Client: The target is an SHS2 domain-containing protein from Bacteroidota.

Target sequence: MKVEYLPHTADIRMRITAAHLQELFHVGIIGMGNILKENFCLQDYPFDQKLKIEITASDPTCLLIDFLSEVLSVSCTEKGIFCKVIFIEFTPIKTIAEIYGKHVFGFDEEIKAVTYHEADIFKNNDGHWETMVVFDI

Starting minibinder: NPLEAILERVRELRRENDPDAVRELAREFKETFREQLAAHPPDAAELRAIRAEIDREINSFLARQR

Here is the predicted structure of the unmutated complex.
Amino acid sequence: MKVEYLPHTADIRMRITAAHLQELFHVGIIGMGNILKENFCLQDYPFDQKLKIEITASDPTCLLIDFLSEVLSVSCTEKGIFCKVIFIEFTPIKTIAEIYGKHVFGFDEEIKAVTYHEADIFKNNDGHWETMVVFDI
Amino acid sequence: NPLEAILERVRELRRENDPDAVRELAREFKETFREQLAAHPPDAAELRAIRAEIDREINSFLARQR
């Protein structure tokens, strides 16, 4: 007889919707920021961090996941949470964006990665853009 | 492949407990990822899996730094 205990990886599944594709990306960073620190992006903090990011991908779903992955990476390297984005350029396969955030001393939740699992941007029955985003914690 | 070399480098820097070097690598490897994706589109799923592992190693380490 044999007993094995295998490691278990947790995840968080976030569903986002928006009327326009750019808004879907914005709501995505708000949702991710609120996971990193509870309700952080619901508050009206003065931002003290600003960075420009550039992402190119093969389709809008990959563009979103790569965008969120970059914002997460910046959050970890700069120890900040980014709640606001201004798009300088936005197409279904490329974005140049300025992100605005605030320094934090720690996170409530560690997000290790933004995954491509279950991510598939589609137009729902209400005519809004929608996708799932799965985070590894 | 260059992304696998980056993953090994991240693991090495984590073992050395060198957060400044990990931050620098975190800022730089995204361009390598995009270049690999552009050069090898049929391998996108494999490249993205390696990228996700690099992200896991980097982000978990940096999130715990002061």
């Amino acid at each position: 007889m044999k007993v094995e205990y295998l490691p278990h990886t947790a995840d968080i599944r976030m569903r986002i919707t928006a009327a326009h594709l750019q808004e879907l990306f914005h709501v995505g960073i708000i949702g991710m920021g609120n996971i990193l620190k509870e309700n952080f992006c619901l508050q009206d903090y003065p931002f003290d961090q600003k960075l420009k990011i550039e992402i190119t991908a093969s389709d809008p779903t990959c563009l979103l996941i790569d965008f969120l992955s970059e914002v997460l990476s910046v959050s970890c390297t700069e120890k900040g949470i980014f709640c606001k984005v201004i798009f300088i350029e936005f197409t279904p396969i490329k974005t140049i964006a300025e992100i605005y955030g605030k320094h934090v001393f720690g996170f409530d939740e560690e997000i290790k990665a933004v995954t491509y699992h279950e991510a598939d941007i589609f137009k729902n029955n209400d005519g809004h853009w929608e996708t799932m985003v799965v985070f590894d914690i | 492949n260059p992304l696998e070399a980056i993953l090994e480098r991240v693991r090495e820097l984590r073992r050395e407990n060198d957060p400044d070097a990990v931050r620098e690598l975190a800022r730089e490897f995204k361009e390598t990822f995009r270049e690999q994706l552009a050069a090898h589109p049929p391998d996108a799923a494999e490249l993205r899996a390696i990228r996700a592992e690099i992200d896991r190693e980097i982000n978990s380490f940096l999130a715990r730094q002061r």

Consultant: All structures and binding effects discussed here are inferred by computation, not observed.

Client: The first step puts proline in place of the binder's Arg23, which rests against the target's Thr77. What happens?

Consultant: The predicted effect is strongly negative, with no reliable bound pose. Arginine's contact probably matters, and proline may also distort the binder's second helix.

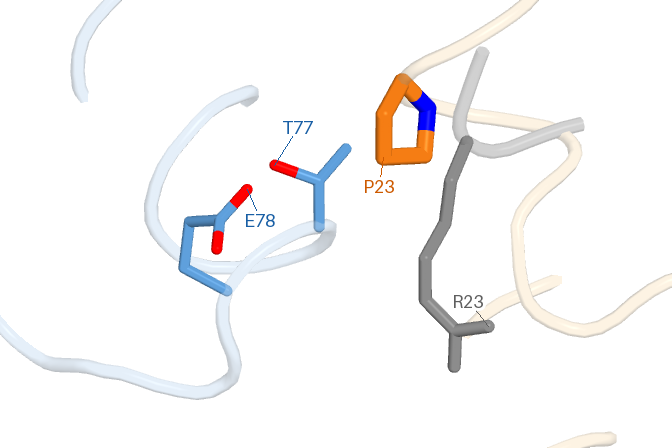
Proline in place of Arg23 near Thr77 and Glu78, with the old side chain gray, the new one orange and target residues blue. Only one of the repeated predictions is pictured each time, with dashes for its possible hydrogen bonds; the text counts only contacts that most of the models share.

Client: What about alanine in place of Arg23, tyrosine in place of Arg27 and aspartate in place of Asn59? Arg27 pairs with the target's Glu78, while Asn59 lies against its Leu72, Cys76 and Lys112 and hydrogen-bonds to the Lys112 backbone.

Consultant: Together they are predicted to be very damaging. No convincing complex forms, and any of the three could be responsible.

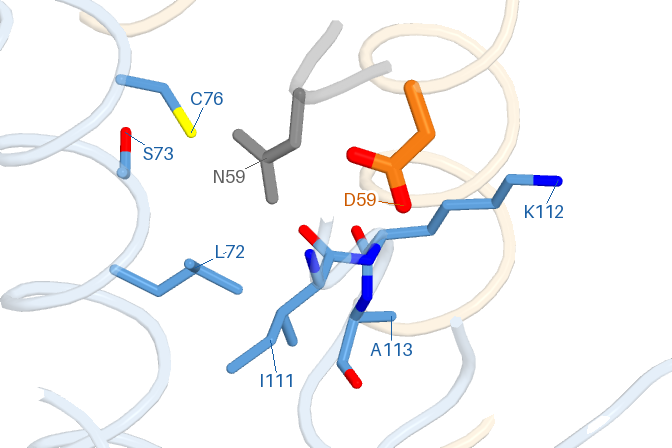
Aspartate in place of Asn59, beside the target's Leu72, Cys76 and Lys112.

Client: And glutamine in place of both Arg34 and Ala63? Arg34 grazes the target's Glu54; Ala63 touches its Phe107 and Glu110 and makes a backbone hydrogen bond to Lys79.

Consultant: This is expected to enhance affinity, and the variant becomes the parent for further mutations. Gln34 hydrogen-bonds to the target's Thr56 backbone. Gln63 loses the Lys79 bond but adds contact with Cys76 and a bond to the Ile111 backbone. Both amides plausibly suit exposed backbone groups, though their contributions cannot be separated.

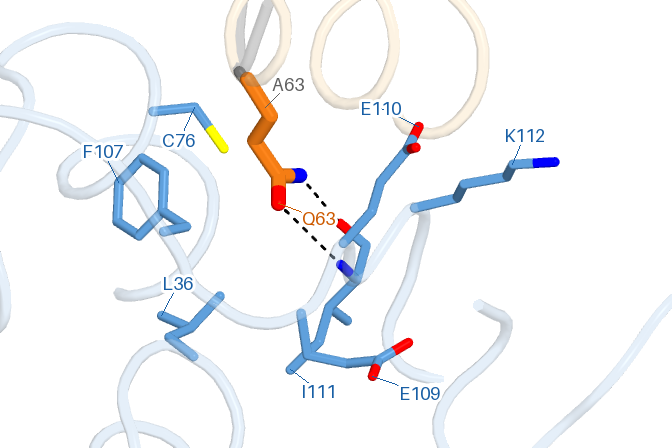
Glutamine in place of Ala63, among the target's Cys76, Phe107, Glu110 and Ile111.

Client: Next are valine in place of Arg48, glutamine in place of Arg51 and glutamate in place of Ser60. Both arginines form salt bridges with the target's Asp66. Arg48 also contacts its Cys62 and hydrogen-bonds to Tyr116, and Ser60 touches its Lys112.

Consultant: The step is predicted to be severely harmful, leaving no trustworthy pose. Removing both positive partners of Asp66 is a likely cause.

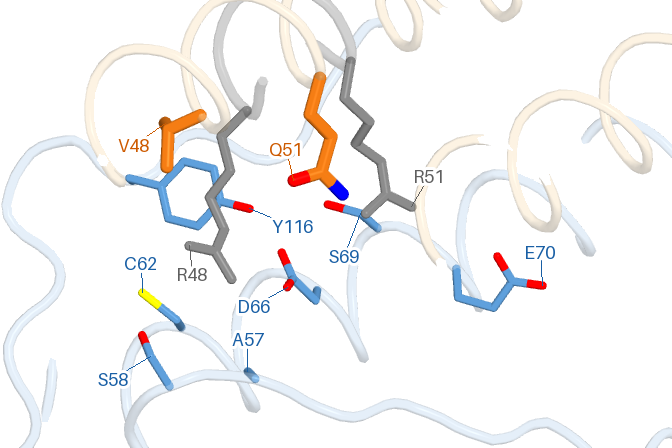
Valine in place of Arg48 and glutamine in place of Arg51, near the target's Cys62, Asp66 and Tyr116.

Client: How about tryptophan in place of Lys30 and asparagine in place of Arg51, the Asp66 partner? Lys30 pairs with the target's Glu70 and hydrogen-bonds to its Ser73.

Consultant: They are expected to reduce affinity sharply, and the binding mode becomes uncertain. The bulky ring may not fit, or the Arg51 salt bridge may be missed.

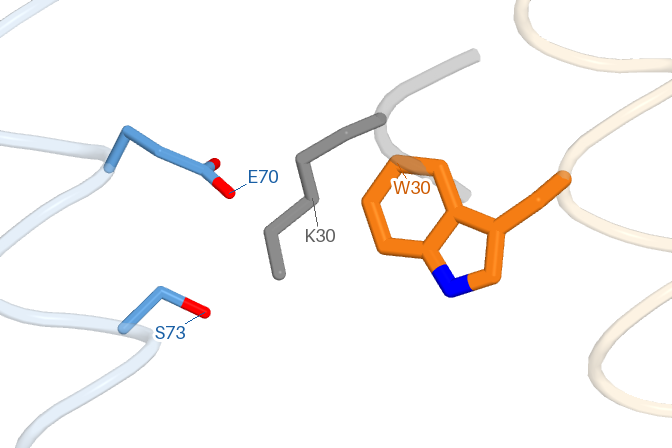
Tryptophan in place of Lys30, by the target's Glu70 and Ser73.

Client: Suppose we put aspartate in place of Asn17, valine in place of Asn59 and methionine in place of Gln63? Asn17 has no stable contact; the other two bond to the target's backbone.

Consultant: The predicted effect is heavily negative, without a dependable pose. Neither hydrophobic side chain can replace an amide's hydrogen bond, which may explain it.

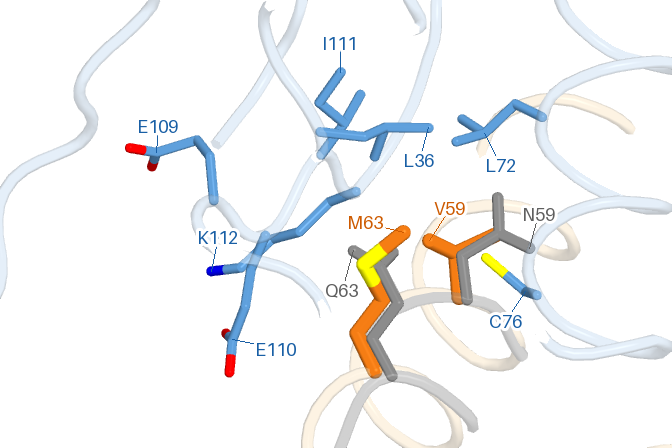
Methionine in place of Gln63 and valine in place of Asn59, near the target's Cys76, Ile111 and Lys112.

Client: What of glutamate in place of Gln34, which bonds to the target's Thr56, and lysine in place of Arg64, which pairs with its Glu110 close to the like-charged Lys112?

Consultant: The pair is predicted to be tolerated, with no clear gain, so the parent stays. The Thr56 bond and Glu110 salt bridge both survive, probably because the replacements offer similar bonding groups.

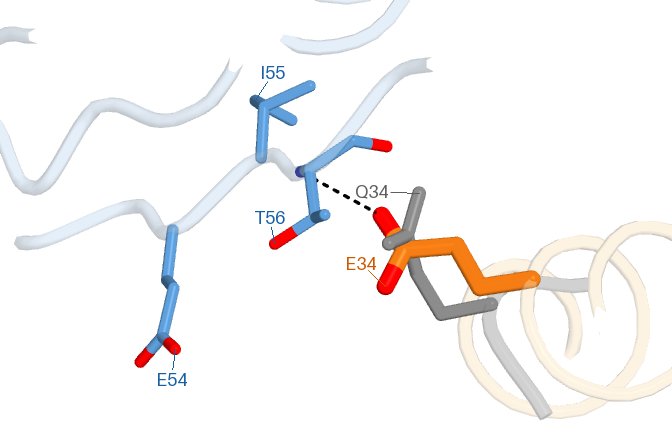
Glutamate in place of Gln34, alongside the target's Glu54, Ile55 and Thr56.

Client: Now take tryptophan in place of Arg48, alanine in place of Arg51 and tyrosine in place of Leu62. The arginines engage the target's Asp66, and Leu62 sits against its Cys76 and Thr77.

Consultant: This combination is predicted to be highly damaging and yields no credible complex. Asp66 again loses both partners, and the larger rings may cause crowding.

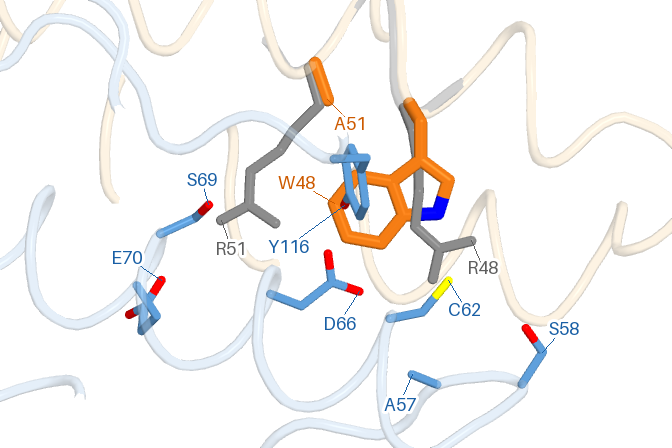
Tryptophan in place of Arg48 and alanine in place of Arg51, around the target's Asp66 and Tyr116.

Client: And glutamine alone in place of Lys30, which bonds to the target's Glu70 and Ser73?

Consultant: It is predicted to be advantageous and is carried forward. Gln30 still lies against Glu70 but makes neither bond, while the binder's Gln34 gains contact with the target's Ile55. The shorter side chain may let the helix settle better; the lysine's salt bridge appears dispensable.

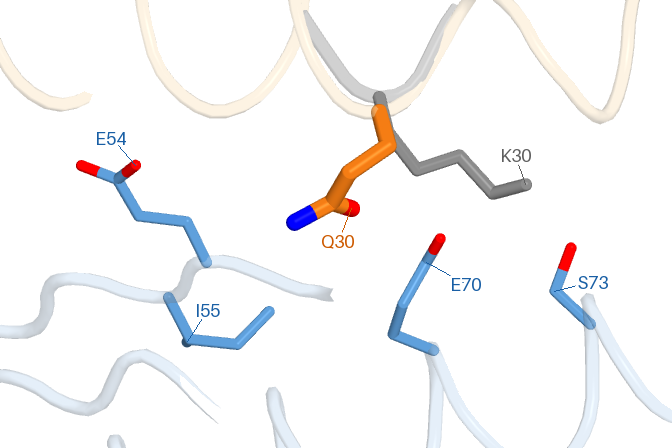
Glutamine in place of Lys30, near the target's Ile55, Glu70 and Ser73.

Client: What follows from threonine in place of Gln34 and histidine in place of Leu37? Gln34 engages the target's Ile55 and Thr56, while Leu37 only brushes its Thr56 and Asp66.

Consultant: The step is expected to reduce affinity greatly, with no well-defined pose. Threonine may be too short to reach the Thr56 backbone, though histidine could share the blame.

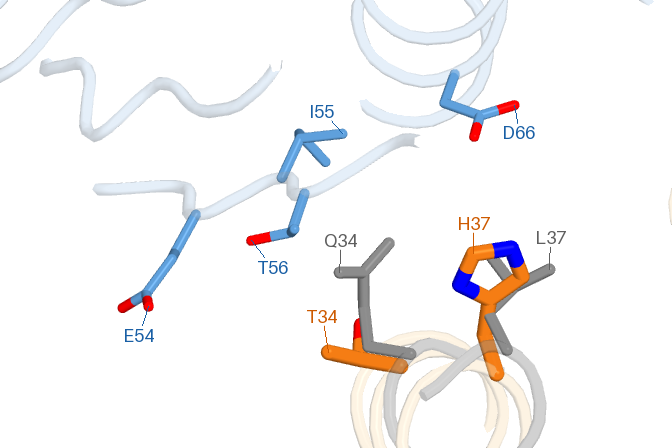
Threonine in place of Gln34 and histidine in place of Leu37, near the target's Ile55, Thr56 and Asp66.

Client: How do serine in place of Arg23 and tyrosine in place of Arg66 fare? Arg23 touches the target's Thr77, and Arg66 bonds through its backbone to the target's Lys79.

Consultant: They are predicted to be very harmful, and the pose is unreliable. A backbone bond needs no particular side chain, so I suspect the loss of Arg23 more.

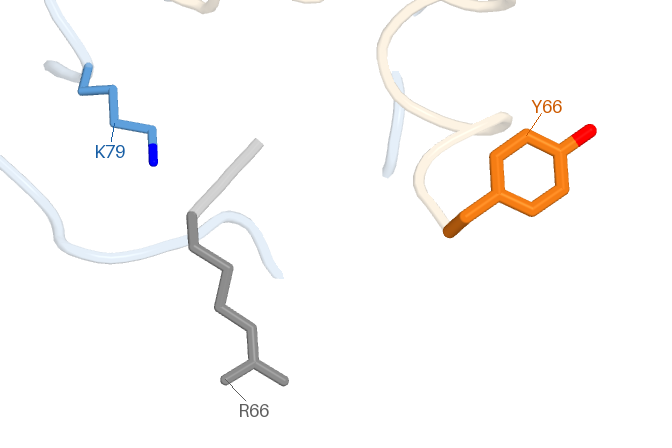
Tyrosine in place of Arg66, beside the target's Lys79.

Client: Consider proline in place of Gln34, glutamate in place of Arg56 and histidine in place of Asn59. Gln34 and Asn59 bond to the target's backbone; Arg56 lies against its Lys112 and pairs with its Asp136.

Consultant: The predicted effect is strongly negative, with no settled complex. Proline could bend the helix, glutamate could repel Asp136, and histidine may fit poorly where asparagine sat.

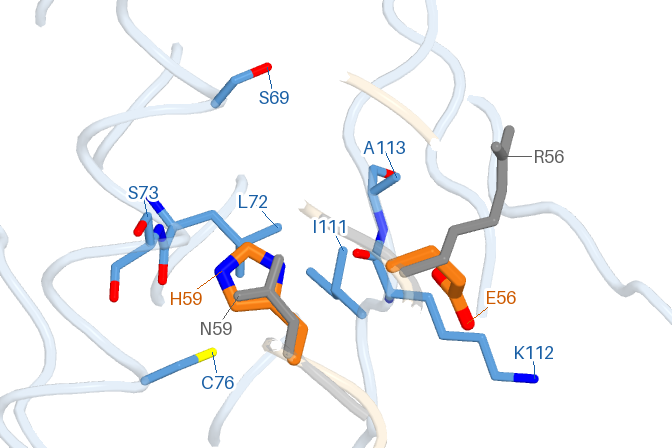
Histidine in place of Asn59 and glutamate in place of Arg56, near the target's Leu72, Cys76 and Lys112.

Client: What about tryptophan in place of Arg23, against the target's Thr77, and tyrosine in place of Leu37, which skims its Thr56 and Asp66?

Consultant: These are predicted to be severely damaging, giving no believable pose. Bulk may be no substitute for arginine's long, flexible, charged side chain, although the tyrosine clouds that reading.

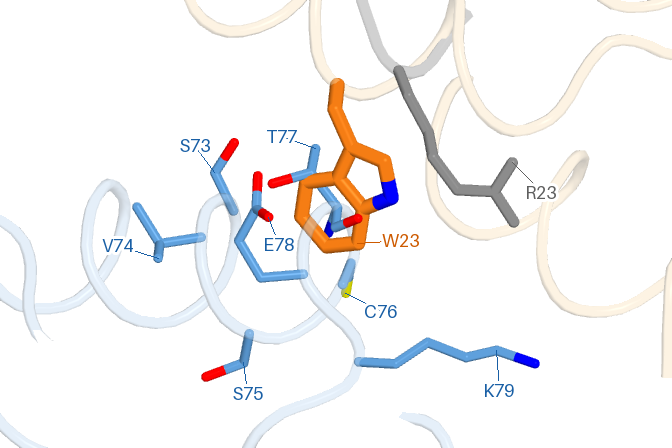
Tryptophan in place of Arg23, by the target's Cys76, Thr77 and Glu78.

Client: And just leucine in place of Asn59, which nestles among the target's Leu72, Cys76 and Lys112?

Consultant: That alone is expected to reduce affinity drastically, leaving the pose in doubt. Leucine is similar in size but has no amide to bond with the Lys112 backbone. With aspartate, valine and histidine also appearing in poor variants, this site seems to need asparagine's particular shape and bonding pattern.

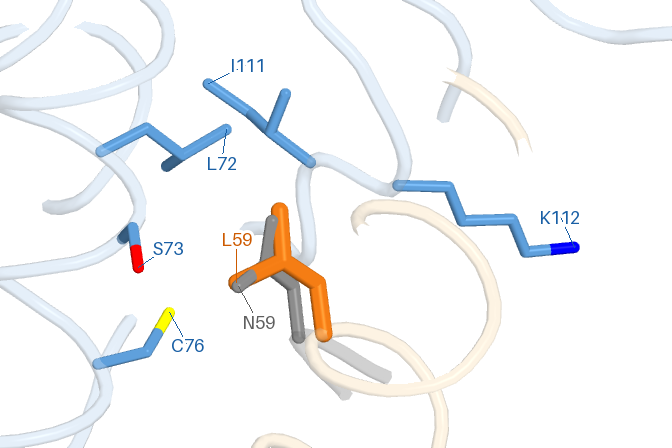
Leucine in place of Asn59, among the target's Leu72, Cys76 and Lys112.

Client: What does valine in place of Glu53 do? That binder residue has no lasting contact with the target.

Consultant: It is predicted to be very harmful, with no reliable complex. The contacts do not explain this, though valine is a poorer helix former.

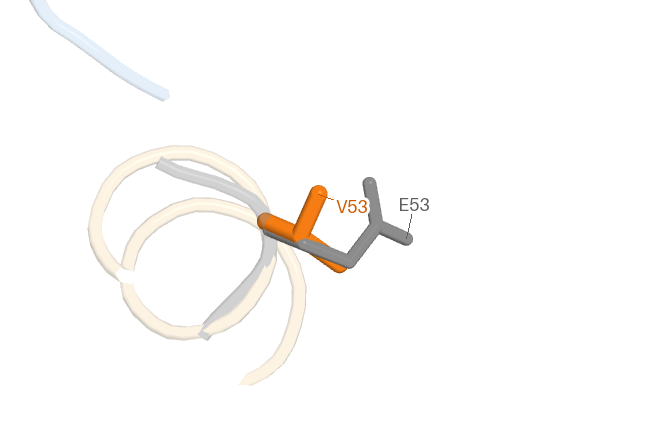
Valine in place of Glu53, with no target residue close enough to be drawn.

Client: Then come phenylalanine in place of Arg48, tyrosine in place of Gln65 and serine in place of Arg66. Arg48 engages the target's Cys62, Asp66 and Tyr116; the other two make backbone bonds to its Lys79.

Consultant: The predicted effect is markedly negative, and no convincing pose emerges. Like valine and tryptophan, phenylalanine cannot pair with Asp66, the likeliest explanation.

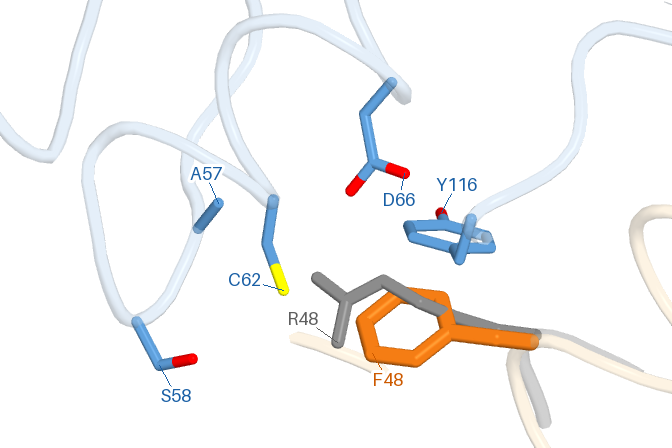
Phenylalanine in place of Arg48, near the target's Cys62, Asp66 and Tyr116.

Client: How about serine in place of Ala26 and threonine in place of Asp55? Ala26 lightly touches the target's Ser73 and Thr77, and Asp55 its Ser69, Lys112 and Ala113.

Consultant: The pair is predicted to be highly damaging. Ser26 bonds to Thr77 and Thr55 meets Ala113, but the binder's Gln34, Asn59 and Gln65 lose their respective contacts with Ile55, Leu72 and Lys79. Its Arg23 also nears the like-charged Lys79. The local gains may pull the wider interface out of position.

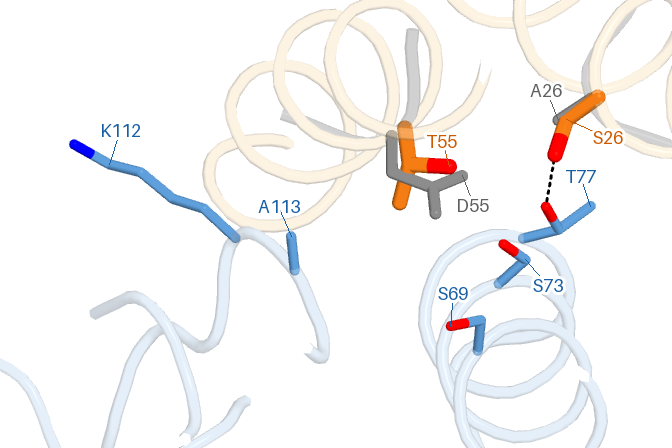
Threonine in place of Asp55 and serine in place of Ala26, near the target's Thr77 and Ala113.

Client: And glycine in place of Asn1, valine in place of Ala52 and proline in place of Arg66? Asn1 has no steady contact, Ala52 grazes the target's Ala113, and Arg66 makes the backbone bond to its Lys79.

Consultant: This step is predicted to be helpful, and all three mutations are kept. Val52 rests against the target's Tyr116, Pro66 preserves the Lys79 bond, and Gly1 stays uninvolved. Added hydrophobic contact is a plausible reason, though valine is never tried alone.

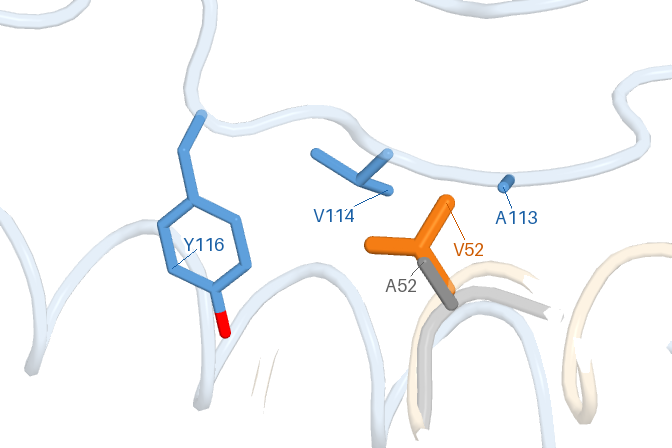
Valine in place of Ala52, beside the target's Ala113, Val114 and Tyr116.

Client: Which design comes out best overall?

Consultant: That one, combining Gly1, Gln30, Gln34, Val52, Gln63 and Pro66. It is predicted to bind far better than the start, with a confidently modelled interface.

Final sequence: GPLEAILERVRELRRENDPDAVRELAREFQETFQEQLAAHPPDAAELRAIRVEIDREINSFLQRQP

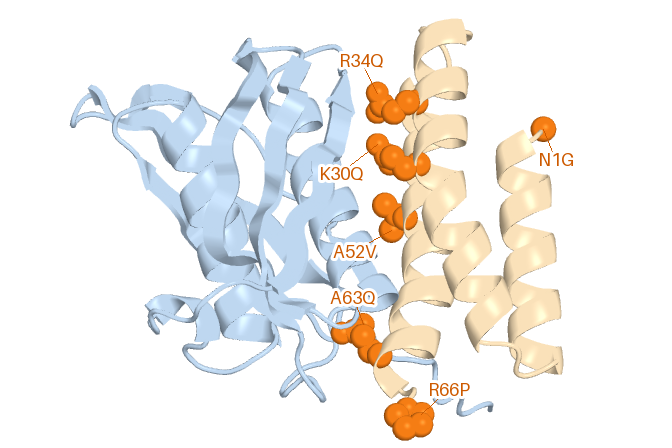
The final complex, with the target pale blue, the binder pale orange and side chains that differ from the start as orange spheres.

Client: So what does this target want from a binder?

Consultant: The predictions favor amides that reach the target's backbone: Asn59 to Lys112, Gln63 to Ile111 and Gln34 to Thr56, where glutamate also appears acceptable. They favor arginines facing its acidic residues: Arg27 with Glu78, Arg48 with Asp66, Arg51 with Asp66 or, in the final design, Glu70, and Arg56 with Asp136. Either arginine or lysine at binder position 64 can pair with Glu110. Neutral Gln30 suits Glu70 better than lysine does, while Arg23 against Thr77, Leu62 against Cys76 and Val52 against Tyr116 supply packing.

Much of this rests on grouped mutations. Within that limit, the predictions argue against replacing Asn59, Arg23 or Arg48, removing positive charge near the target's Asp66, and putting prolines in the second helix or bulky aromatics in the interface. Even a residue with no steady contact, such as the binder's Glu53, may be costly to change.